# Mutating a minibinder against a Desulfurobacterium DNA lyase

The target was the DNA-(apurinic or apyrimidinic site) lyase from Desulfurobacterium.

Target sequence: MNDKVYSKIKKSLSSLTIKDIIHIEENDPQFKALKRMYSHYGTNKVLFIKLVVINALLSYQLPMKGEKYWESFANYFSHNKNINSFPEFLKKNNYRLFNAKLKRFKKAREAVNEIFKTEKDLKNAINNIGEFLNRLSYLLNQKKDAKTVVFAIKMFIYACRIMYNKNIIAPKGIFIPMDSRIKSISDDKNFWKKLEKETKIPLIHIDAILWLSHEKWRK

Starting minibinder sequence: SSEEAGLVYRLIVRLKAEGISQEQFDQLMEIYAELFRVKASDGGLSEEQFEEARRMFREIAEDVSDGDNTEEEAEEMQEELVEMVQ

The two are predicted to dock like this:
């Protein structure tokens, strides 16, 4: 049982306001990469969000650190505004298990094309993120708590904050992306469910805080 | 054979997803690793490359068990790793 670690994390999280959480997330290199990328998109929000969600779904077994991968993504797609350029991007920057990733790309492209036909669809997804998660999970035939599916929701929220300049917050009940760092804290789903319940901070945001400020508070 | 190795791996992935013990999974992965070693030696794989592939096979099976990848994706990734040693 990780009672000491749990208490330390809970104490750190309990001192944070919504504004604190948003500020921490704005210093995420992945957020900054998306902000720079979006400056090249003008009013083309639908294409931007499709690219972001697809890339998040492909963010597994990466040959580099995630932050660098998202910088490479932002650089490439700032100048290559075409979903069908993903195979070239993957070959250069996400080449581990390329053939399997290409097959996932095709499923992801189909899913985002179904969900986001217009900006109205995008606004509907913002207004009901839980329903967007349900649709994404269904179309991909993946669990709602699958790491890349949940990560796609996180990056969707970042993108939407950038596109609309709004303080969008995830609903509770969307699970944390169980990557190696999160698992090293606890692989017990009940640990995370309890933490969300007691802090009242959605797990998506707890994930971002732990990635960005964990070292700063451990001192 | 390649087909037999693929079937063994697919079975291990399914069993892991169904919740066999860690000890049972470790034993099954060692059996698969030995089957792969026989195939990899024909392809000239170094010991370092073999150990890297062995680790990747385990990670893929765990990702399926965690719901991060589908069983179909695990099969495709296994085939891709096997092809790398050809």
């Amino acid at each position: 049982m990780n009672d000491k670690v749990y208490s330390k994390i809970k104490k750190s999280l309990s001192s944070l306001t919504i504004k604190d959480i948003i500020h921490i997330e704005e210093n995420d290199p992945q957020f900054k990469a998306l902000k720079r990328m979006y400056s090249h998109y003008g009013t083309n929000k639908v294409l931007f969000i499709k690219l972001v969600v697809i890339n998040a779904l492909l963010s597994y077994q990466l040959p580099m650190k995630g932050e660098k991968y998202w910088e490479s993504f932002a650089n490439y797609f700032s100048h290559n505004k075409n979903i069908n350029s993903f195979p070239e991007f993957l070959k250069k920057n996400n080449y581990r298990l390329f053939n399997a990733k290409l097959k996932r790309f095709k499923k992801a492209r189909e899913a985002v094309n179904e969900i986001f036909k217009t900006e109205k669809d995008l606004k509907n997804a913002i207004n009901n993120i839980g329903e967007f998660l349900n649709r994404l999970s269904y179309l991909l035939n993946q669990k709602k708590d699958a790491k890349t599916v949940v990560f796609a929701i996180k990056m969707f929220i970042y993108a939407c904050r950038i596109m609309y300049n709004k303080n969008i917050i995830a609903p509770k009940g969307i699970f944390i992306p169980m990557d190696s760092r999160i698992k090293s804290i606890s692989d017990d789903k009940n640990f995370w469910k309890k933490l969300e319940k007691e802090t009242k901070i959605p797990l998506i945001h707890i994930d971002a805080i732990l990635w960005l400020s964990h070292e700063k508070w451990r001192k | 054979s390649s087909e037999e190795a693929g079937l063994v791996y697919r079975l291990i992935v399914r069993l892991k997803a169904e919740g066999i013990s860690q000890e049972q999974f470790d034993q099954l992965m060692e059996i698969y690793a030995e089957l792969f070693r026989v195939k990899a030696s024909d392809g000239g794989l170094s010991e370092e490359q073999f150990e890297e592939a062995r680790r990747m096979f385990r990670e893929i099976a765990e990702d399926v068990s965690d719901g991060d990848n589908t069983e179909e994706e695990a099969e495709e990734m296994q085939e891709e790793l096997v092809e790398m040693v050809q």

All structures and binding outcomes described here were computed, and none was measured.

## E80L

Replacing Glu80 in the binder's helix 4 with leucine was disfavored by the calculation. Neither the starting design nor this variant could be placed reliably on the target, so no contact could explain the difference. The starting sequence remained the template, the design on which further mutations were made.

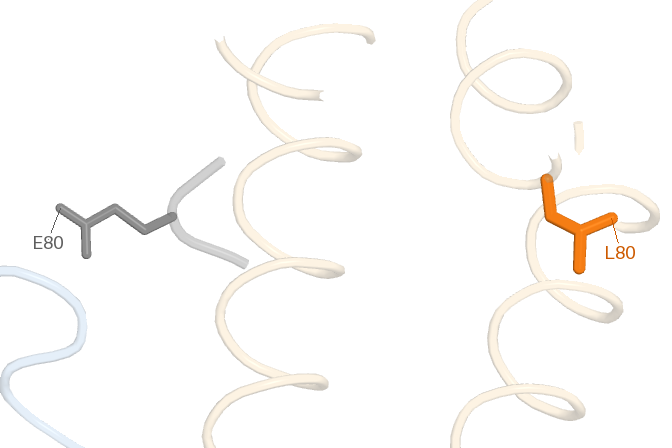
E80L, with the old binder laid onto the new pose, the old side chain gray and the new one orange; target residues, blue in close-ups, are too distant to be drawn here. Each close-up shows one of several predicted models, with close polar atoms joined by dashes; the discussion ignores those that don't recur across predictions.

## D66W

With tryptophan in place of Asp66 in the binder's helix 3, predicted binding was weaker. The mutation traded a small acidic group for a bulky aromatic one, but the binding geometry was uncertain both before and after, leaving the cause open. The template kept Asp66.

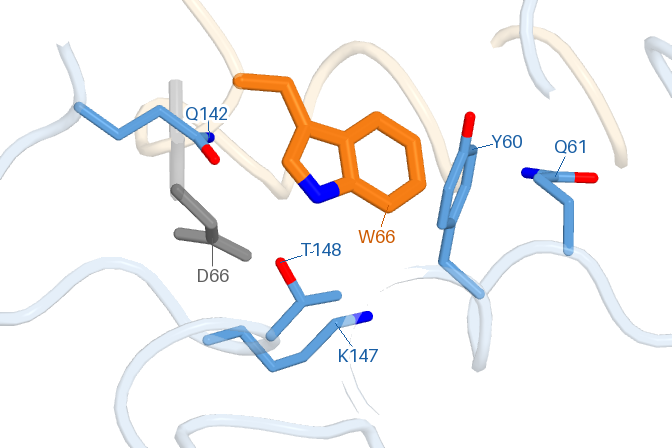
D66W, with the old binder laid onto the new pose, beside target residues Tyr60, Gln61, Gln142, Lys147 and Thr148.

## D66Q

Glutamine at the same binder position also gave lower predicted affinity than the template, again without a dependable placement. A large aromatic residue and a modest polar one had now both fared worse than aspartate. Both removed a negative charge, which suggested that the charge was useful, although no contacts were available to confirm it. The mutation was not kept.

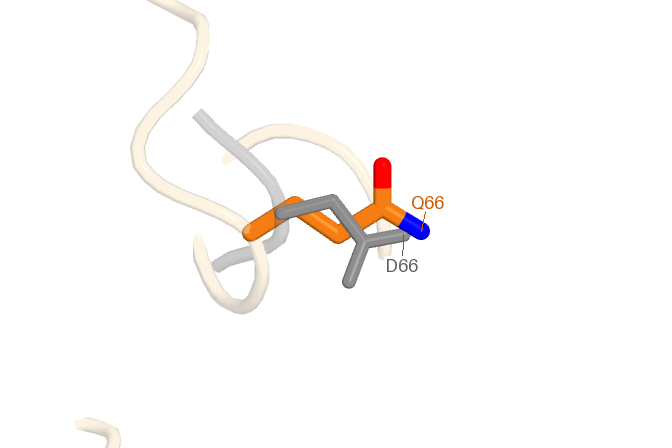
D66Q, with the old binder laid onto the new pose and no target residue near enough to draw.

## E73D

Shortening the binder's Glu73, in helix 4, to aspartate was computed to be unfavorable. Aspartate keeps the charge but has one methylene group less, so it reaches less far and generally suits a helix less well. Either effect could have contributed, but neither design had a trustworthy pose in which to check. The template was unchanged.

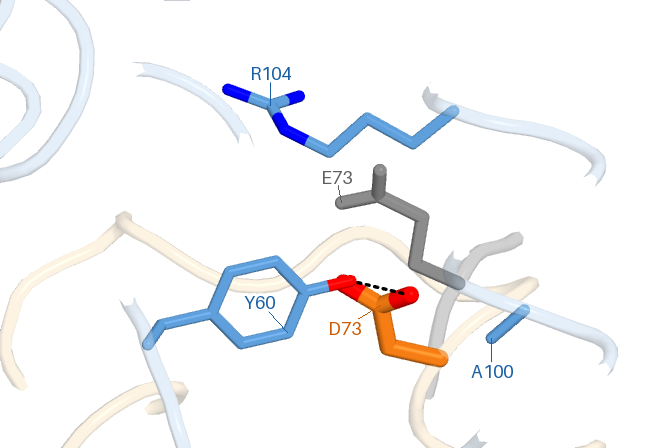
E73D with target residues Tyr60, Ala100 and Arg104.

## E75I

Changing Glu75 in the binder's helix 4 to isoleucine made predicted binding far stronger. The binder now took up a well-defined position on the target, yet Ile75 itself made no persistent contact with it, so a direct interaction did not explain the gain.

An indirect effect was plausible. This stretch of helix 4 was crowded with glutamates, and removing one may have eased charge repulsion or improved the binder's own packing. The E75I design became the template.

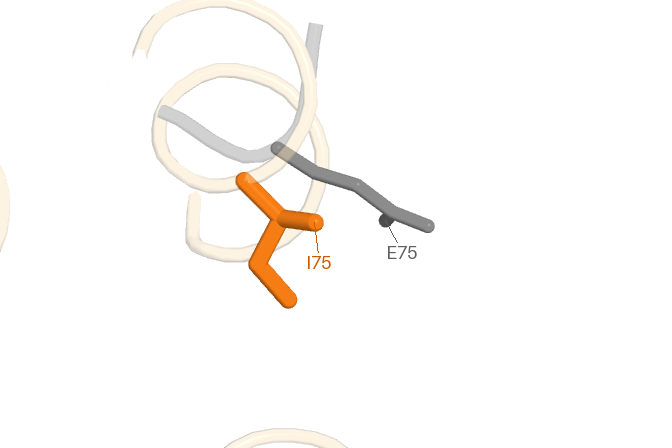
E75I, with no target residue close enough to be shown.

## M84V

The calculation strongly disfavored valine in place of Met84, near the end of the binder's helix 4. In the template, the methionine rested against the target's Leu97. With valine, the complex no longer had a reliable geometry.

Methionine is long and flexible and can mold itself around a neighboring hydrophobic group, whereas valine is short and branches close to the backbone. The position therefore seemed to need reach as well as hydrophobicity. Met84 was retained.

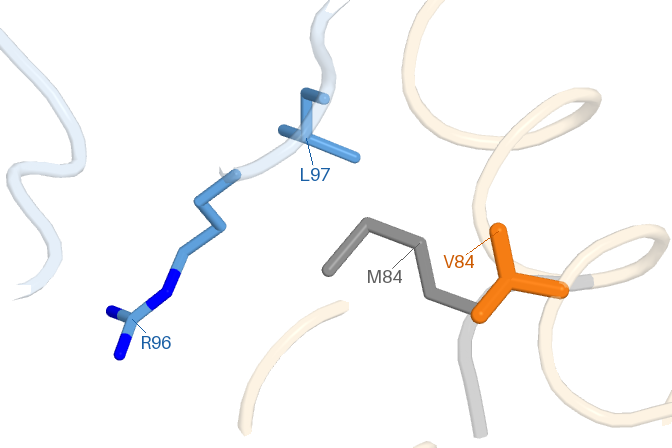
M84V with target residues Arg96 and Leu97.

## S65M

Predicted affinity was essentially unchanged when Ser65, in the binder's helix 3, became methionine. The serine residue had formed a backbone hydrogen bond with the target's Lys143, which the methionine only grazed. Elsewhere, the binder's Asp68 came to lie against the target's Thr148. These small changes may have offset each other, or neither may have mattered much. The template kept Ser65.

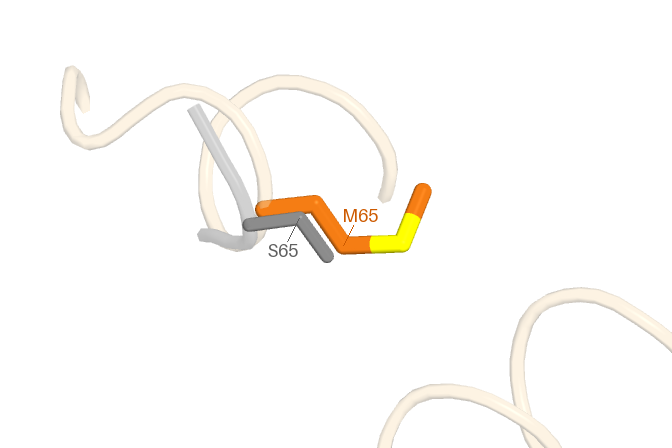
S65M, with no target residue within drawing distance.

## E59Y

Tyrosine in place of Glu59 in the binder's helix 3 gave much weaker predicted binding. The glutamate had hydrogen-bonded to the target's Gln61, while the tyrosine lay against the target's Tyr60, Gln61 and Leu97. New binder contacts also appeared farther away: Asp68 formed a salt bridge with target Lys147, Asn69 hydrogen-bonded to target Tyr60, and Glu73 leaned on target Arg104.

In exchange, the binder's Met56 came away from target Gln61, its Ile60 left target Leu97, and its Glu62 lost a salt bridge with target Lys183. The ring probably made room for itself by displacing interactions worth more than those it brought. A mutation has to be judged across the whole interface, and this one was not carried forward.

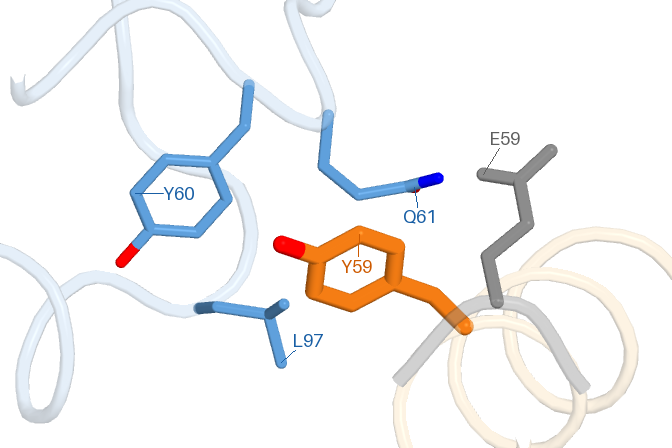
E59Y with target residues Tyr60, Gln61 and Leu97.

## E71I

The mutation of Glu71 to isoleucine, at the beginning of the binder's helix 4, was favored by the calculation. Neither side chain engaged the target consistently, so the contacts did not account for the result. As with E75I, a glutamate had been removed from a very acidic stretch, which may have steadied the helix that presented other residues to the target. The template now carried E71I and E75I.

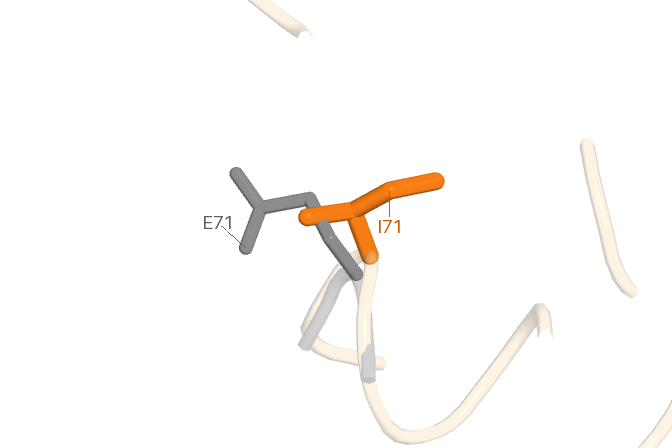
E71I, with no target residue near enough to appear.

## E80L with Ile71 and Ile75

Introduced into the updated template, E80L gave far lower predicted affinity. This time the role of the binder's Glu80 was visible. It lay against the target's Leu97 and Asn99, hydrogen-bonded to the backbone of Phe98, Asn99 and Ala100, and made a further hydrogen bond to Asn99. The leucine variant could not be positioned with confidence.

These target residues sat where a loop entered a helix. Backbone NH groups at the start of a helix lack their usual partners, and a carboxylate is well suited to cap them. Leucine cannot accept such bonds, which likely explained the loss. Glu80 stayed.

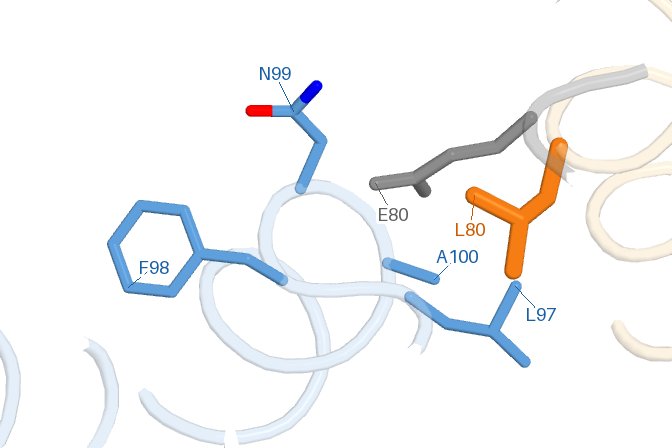
E80L, with the variant laid onto the earlier design's pose, beside target residues Leu97, Phe98, Asn99 and Ala100.

## E80V

Valine at binder position 80 was likewise computed to be highly unfavorable. It had no polar group to replace the glutamate's hydrogen bonds to the target backbone, and the binder again lost its defined placement. The similar outcomes of two differently sized hydrophobic residues pointed to missing polar chemistry more than to a poor fit of one shape. The template stayed as it was.

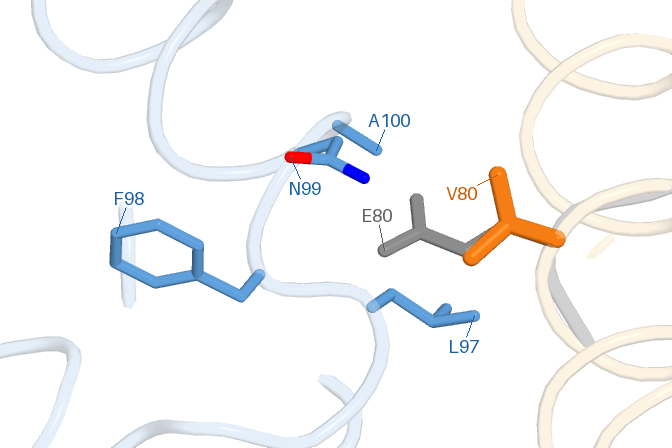
E80V, with the variant laid onto the earlier design's pose, beside target residues Leu97, Phe98, Asn99 and Ala100.

## L11K and F57Q

This design combined L11K in the binder's helix 1 with F57Q in helix 3, and its predicted affinity was higher. Neither position held a lasting contact with the target before or after. At the interface, the target's Gln61 changed partners, losing its hydrogen bond with binder Glu59 and gaining a backbone hydrogen bond with binder Met56.

Both mutations replaced hydrophobic side chains with polar ones and may have adjusted how helix 3 sat. Because they were made together, neither could be credited alone. Both joined E71I and E75I in the template.

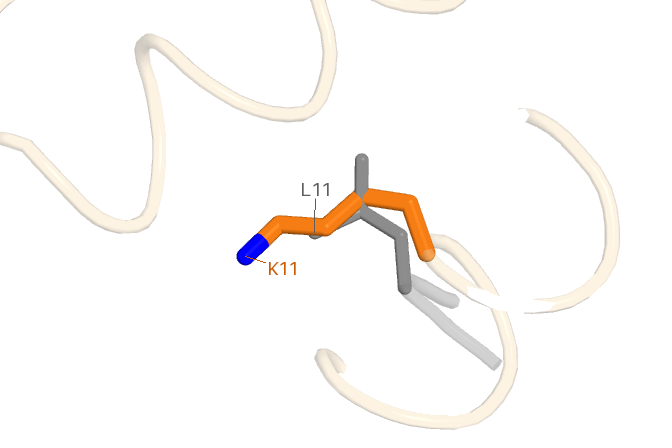
L11K, with no target residue close enough to be drawn.

## T70R

Predicted binding was much weaker with arginine in place of Thr70, in the binder loop between helices 3 and 4. The threonine had only brushed the target's Asn141, yet the arginine variant had no reliable pose. So slight a contact hardly explained so large an effect. Arginine may have disturbed the loop's shape, or brought a positive charge too near a target surface rich in lysine and arginine. Thr70 was kept.

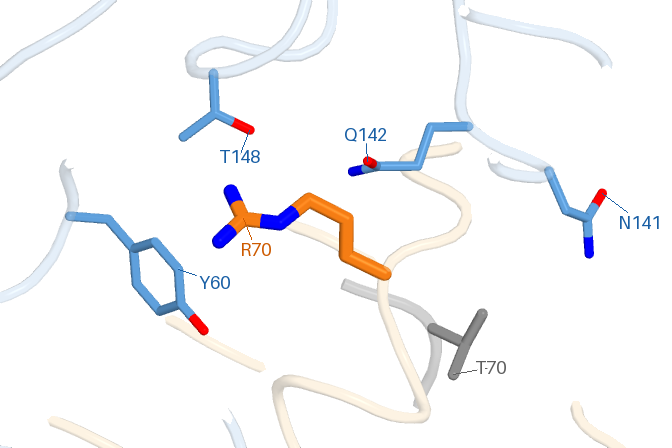
T70R with target residues Tyr60, Asn141, Gln142 and Thr148.

## E62P

Proline in place of Glu62, in the binder's helix 3, was heavily disfavored by the calculation. The glutamate had formed a salt bridge with the target's Lys183, whereas the variant's position on the target was uncertain. Proline removes the charge and also lacks the backbone NH needed for helical hydrogen bonding. Both the lost ion pair and a distorted helix were plausible causes, and this design could not separate them. The template kept Glu62.

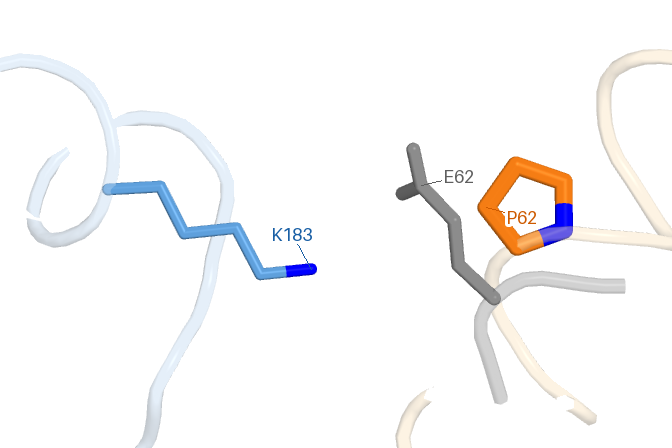
E62P with target residue Lys183.

## E52Y

When Glu52 in the binder's helix 3 became tyrosine, predicted affinity was much lower. The glutamate's salt bridge with the target's Arg96 gave way to a hydrogen bond and close packing with the same arginine. Binder Asp68 gained a salt bridge with target Arg104 and a contact with target Thr148, while target Gln61 switched its hydrogen bond from binder Met56 back to Glu59.

A neutral ring apparently could not stand in for a negative charge opposite Arg96, although the wider rearrangement may also have contributed. The mutation was dropped.

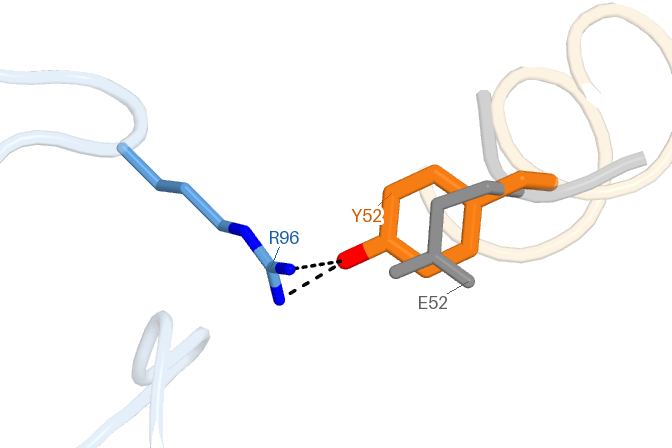
E52Y with target residue Arg96.

## D63E and E80S

Pairing D63E in the binder's helix 3 with E80S in helix 4 was computed to be unfavorable. Glu63 preserved the salt bridge that Asp63 had made with the target's Lys147. Ser80 hydrogen-bonded to the backbone of target Leu97, Asn99 and Ala100 and nestled against Leu97 and Ala100, but lacked the glutamate's bond to Phe98.

Elsewhere, binder Glu59 gained a hydrogen bond to target Gln61, as did binder Asn69 and Glu73 to target Gln142. Binder Met56 lost both its hydrogen bond and its packing with Gln61, and binder Ile60 parted from Leu97. The shorter serine may have reached the target backbone only by shifting the binder, but D63E was never tested alone and could have shared responsibility. Neither mutation was kept.

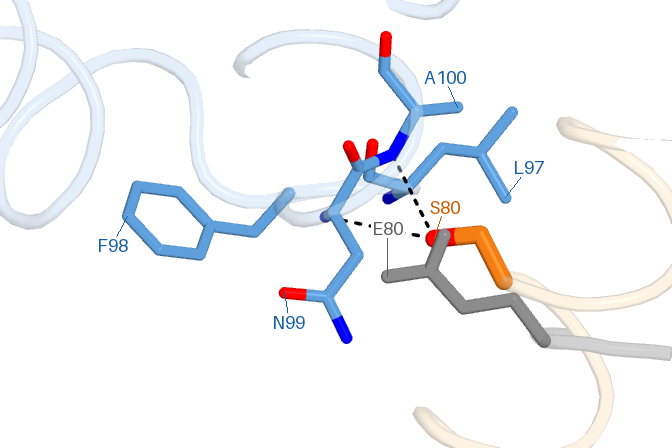
E80S with target residues Leu97, Phe98, Asn99 and Ala100.

## The resulting design and what the target wants

The best design overall carried L11K, F57Q, E71I and E75I. Its predicted binding was far stronger than that of the starting design, and its interface was modelled with confidence.

Final sequence: SSEEAGLVYRKIVRLKAEGISQEQFDQLMEIYAELFRVKASDGGLSEEQFEEARRMQREIAEDVSDGDNTIEEAIEMQEELVEMVQ

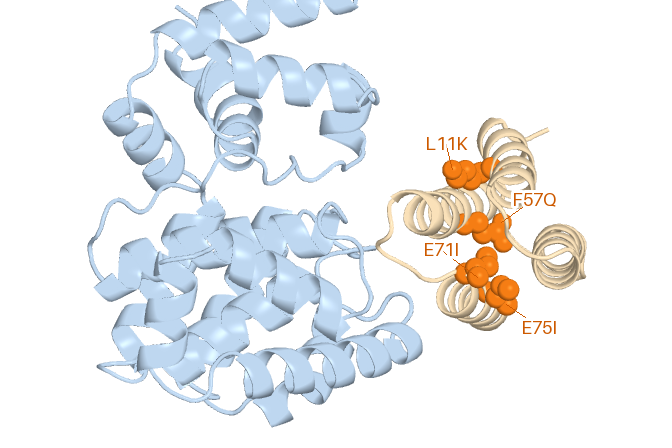
The whole final complex, with the target pale blue, the binder pale orange and the side chains that differ from the start as orange spheres.

The predictions favored a binder that met this positively charged site with acidic side chains. In helix 3, Glu52 paired with target Arg96, Asp63 with target Lys147, and both Glu62 and Asp66 with target Lys183. In helix 4, Glu73 paired with target Arg104 and Glu76 with target Lys103, while Glu80 hydrogen-bonded to the target backbone from Phe98 to Ala100.

They also favored hydrophobic side chains around the target's Leu97, supplied by binder Ile60, Met77 and Met84, with binder Met56 lying against target Gln61 and Arg96. The binder's loop added small and polar residues: Gly67 bonded backbone to backbone with target Lys143, Asp68 hydrogen-bonded with target Arg104, Gln142, Lys147 and Thr148, and Asn69 with target Arg104.

The calculations disfavored removing the charge at binder positions 52, 62, 66 or 80, shortening Glu73 or Met84, and introducing tyrosine at 59, arginine at 70 or proline at 62. Every retained mutation lay at a position with no persistent target contact. The predictions thus favored preserving the acidic contacts and the hydrophobic cluster, and tuning the parts of the binder that supported them.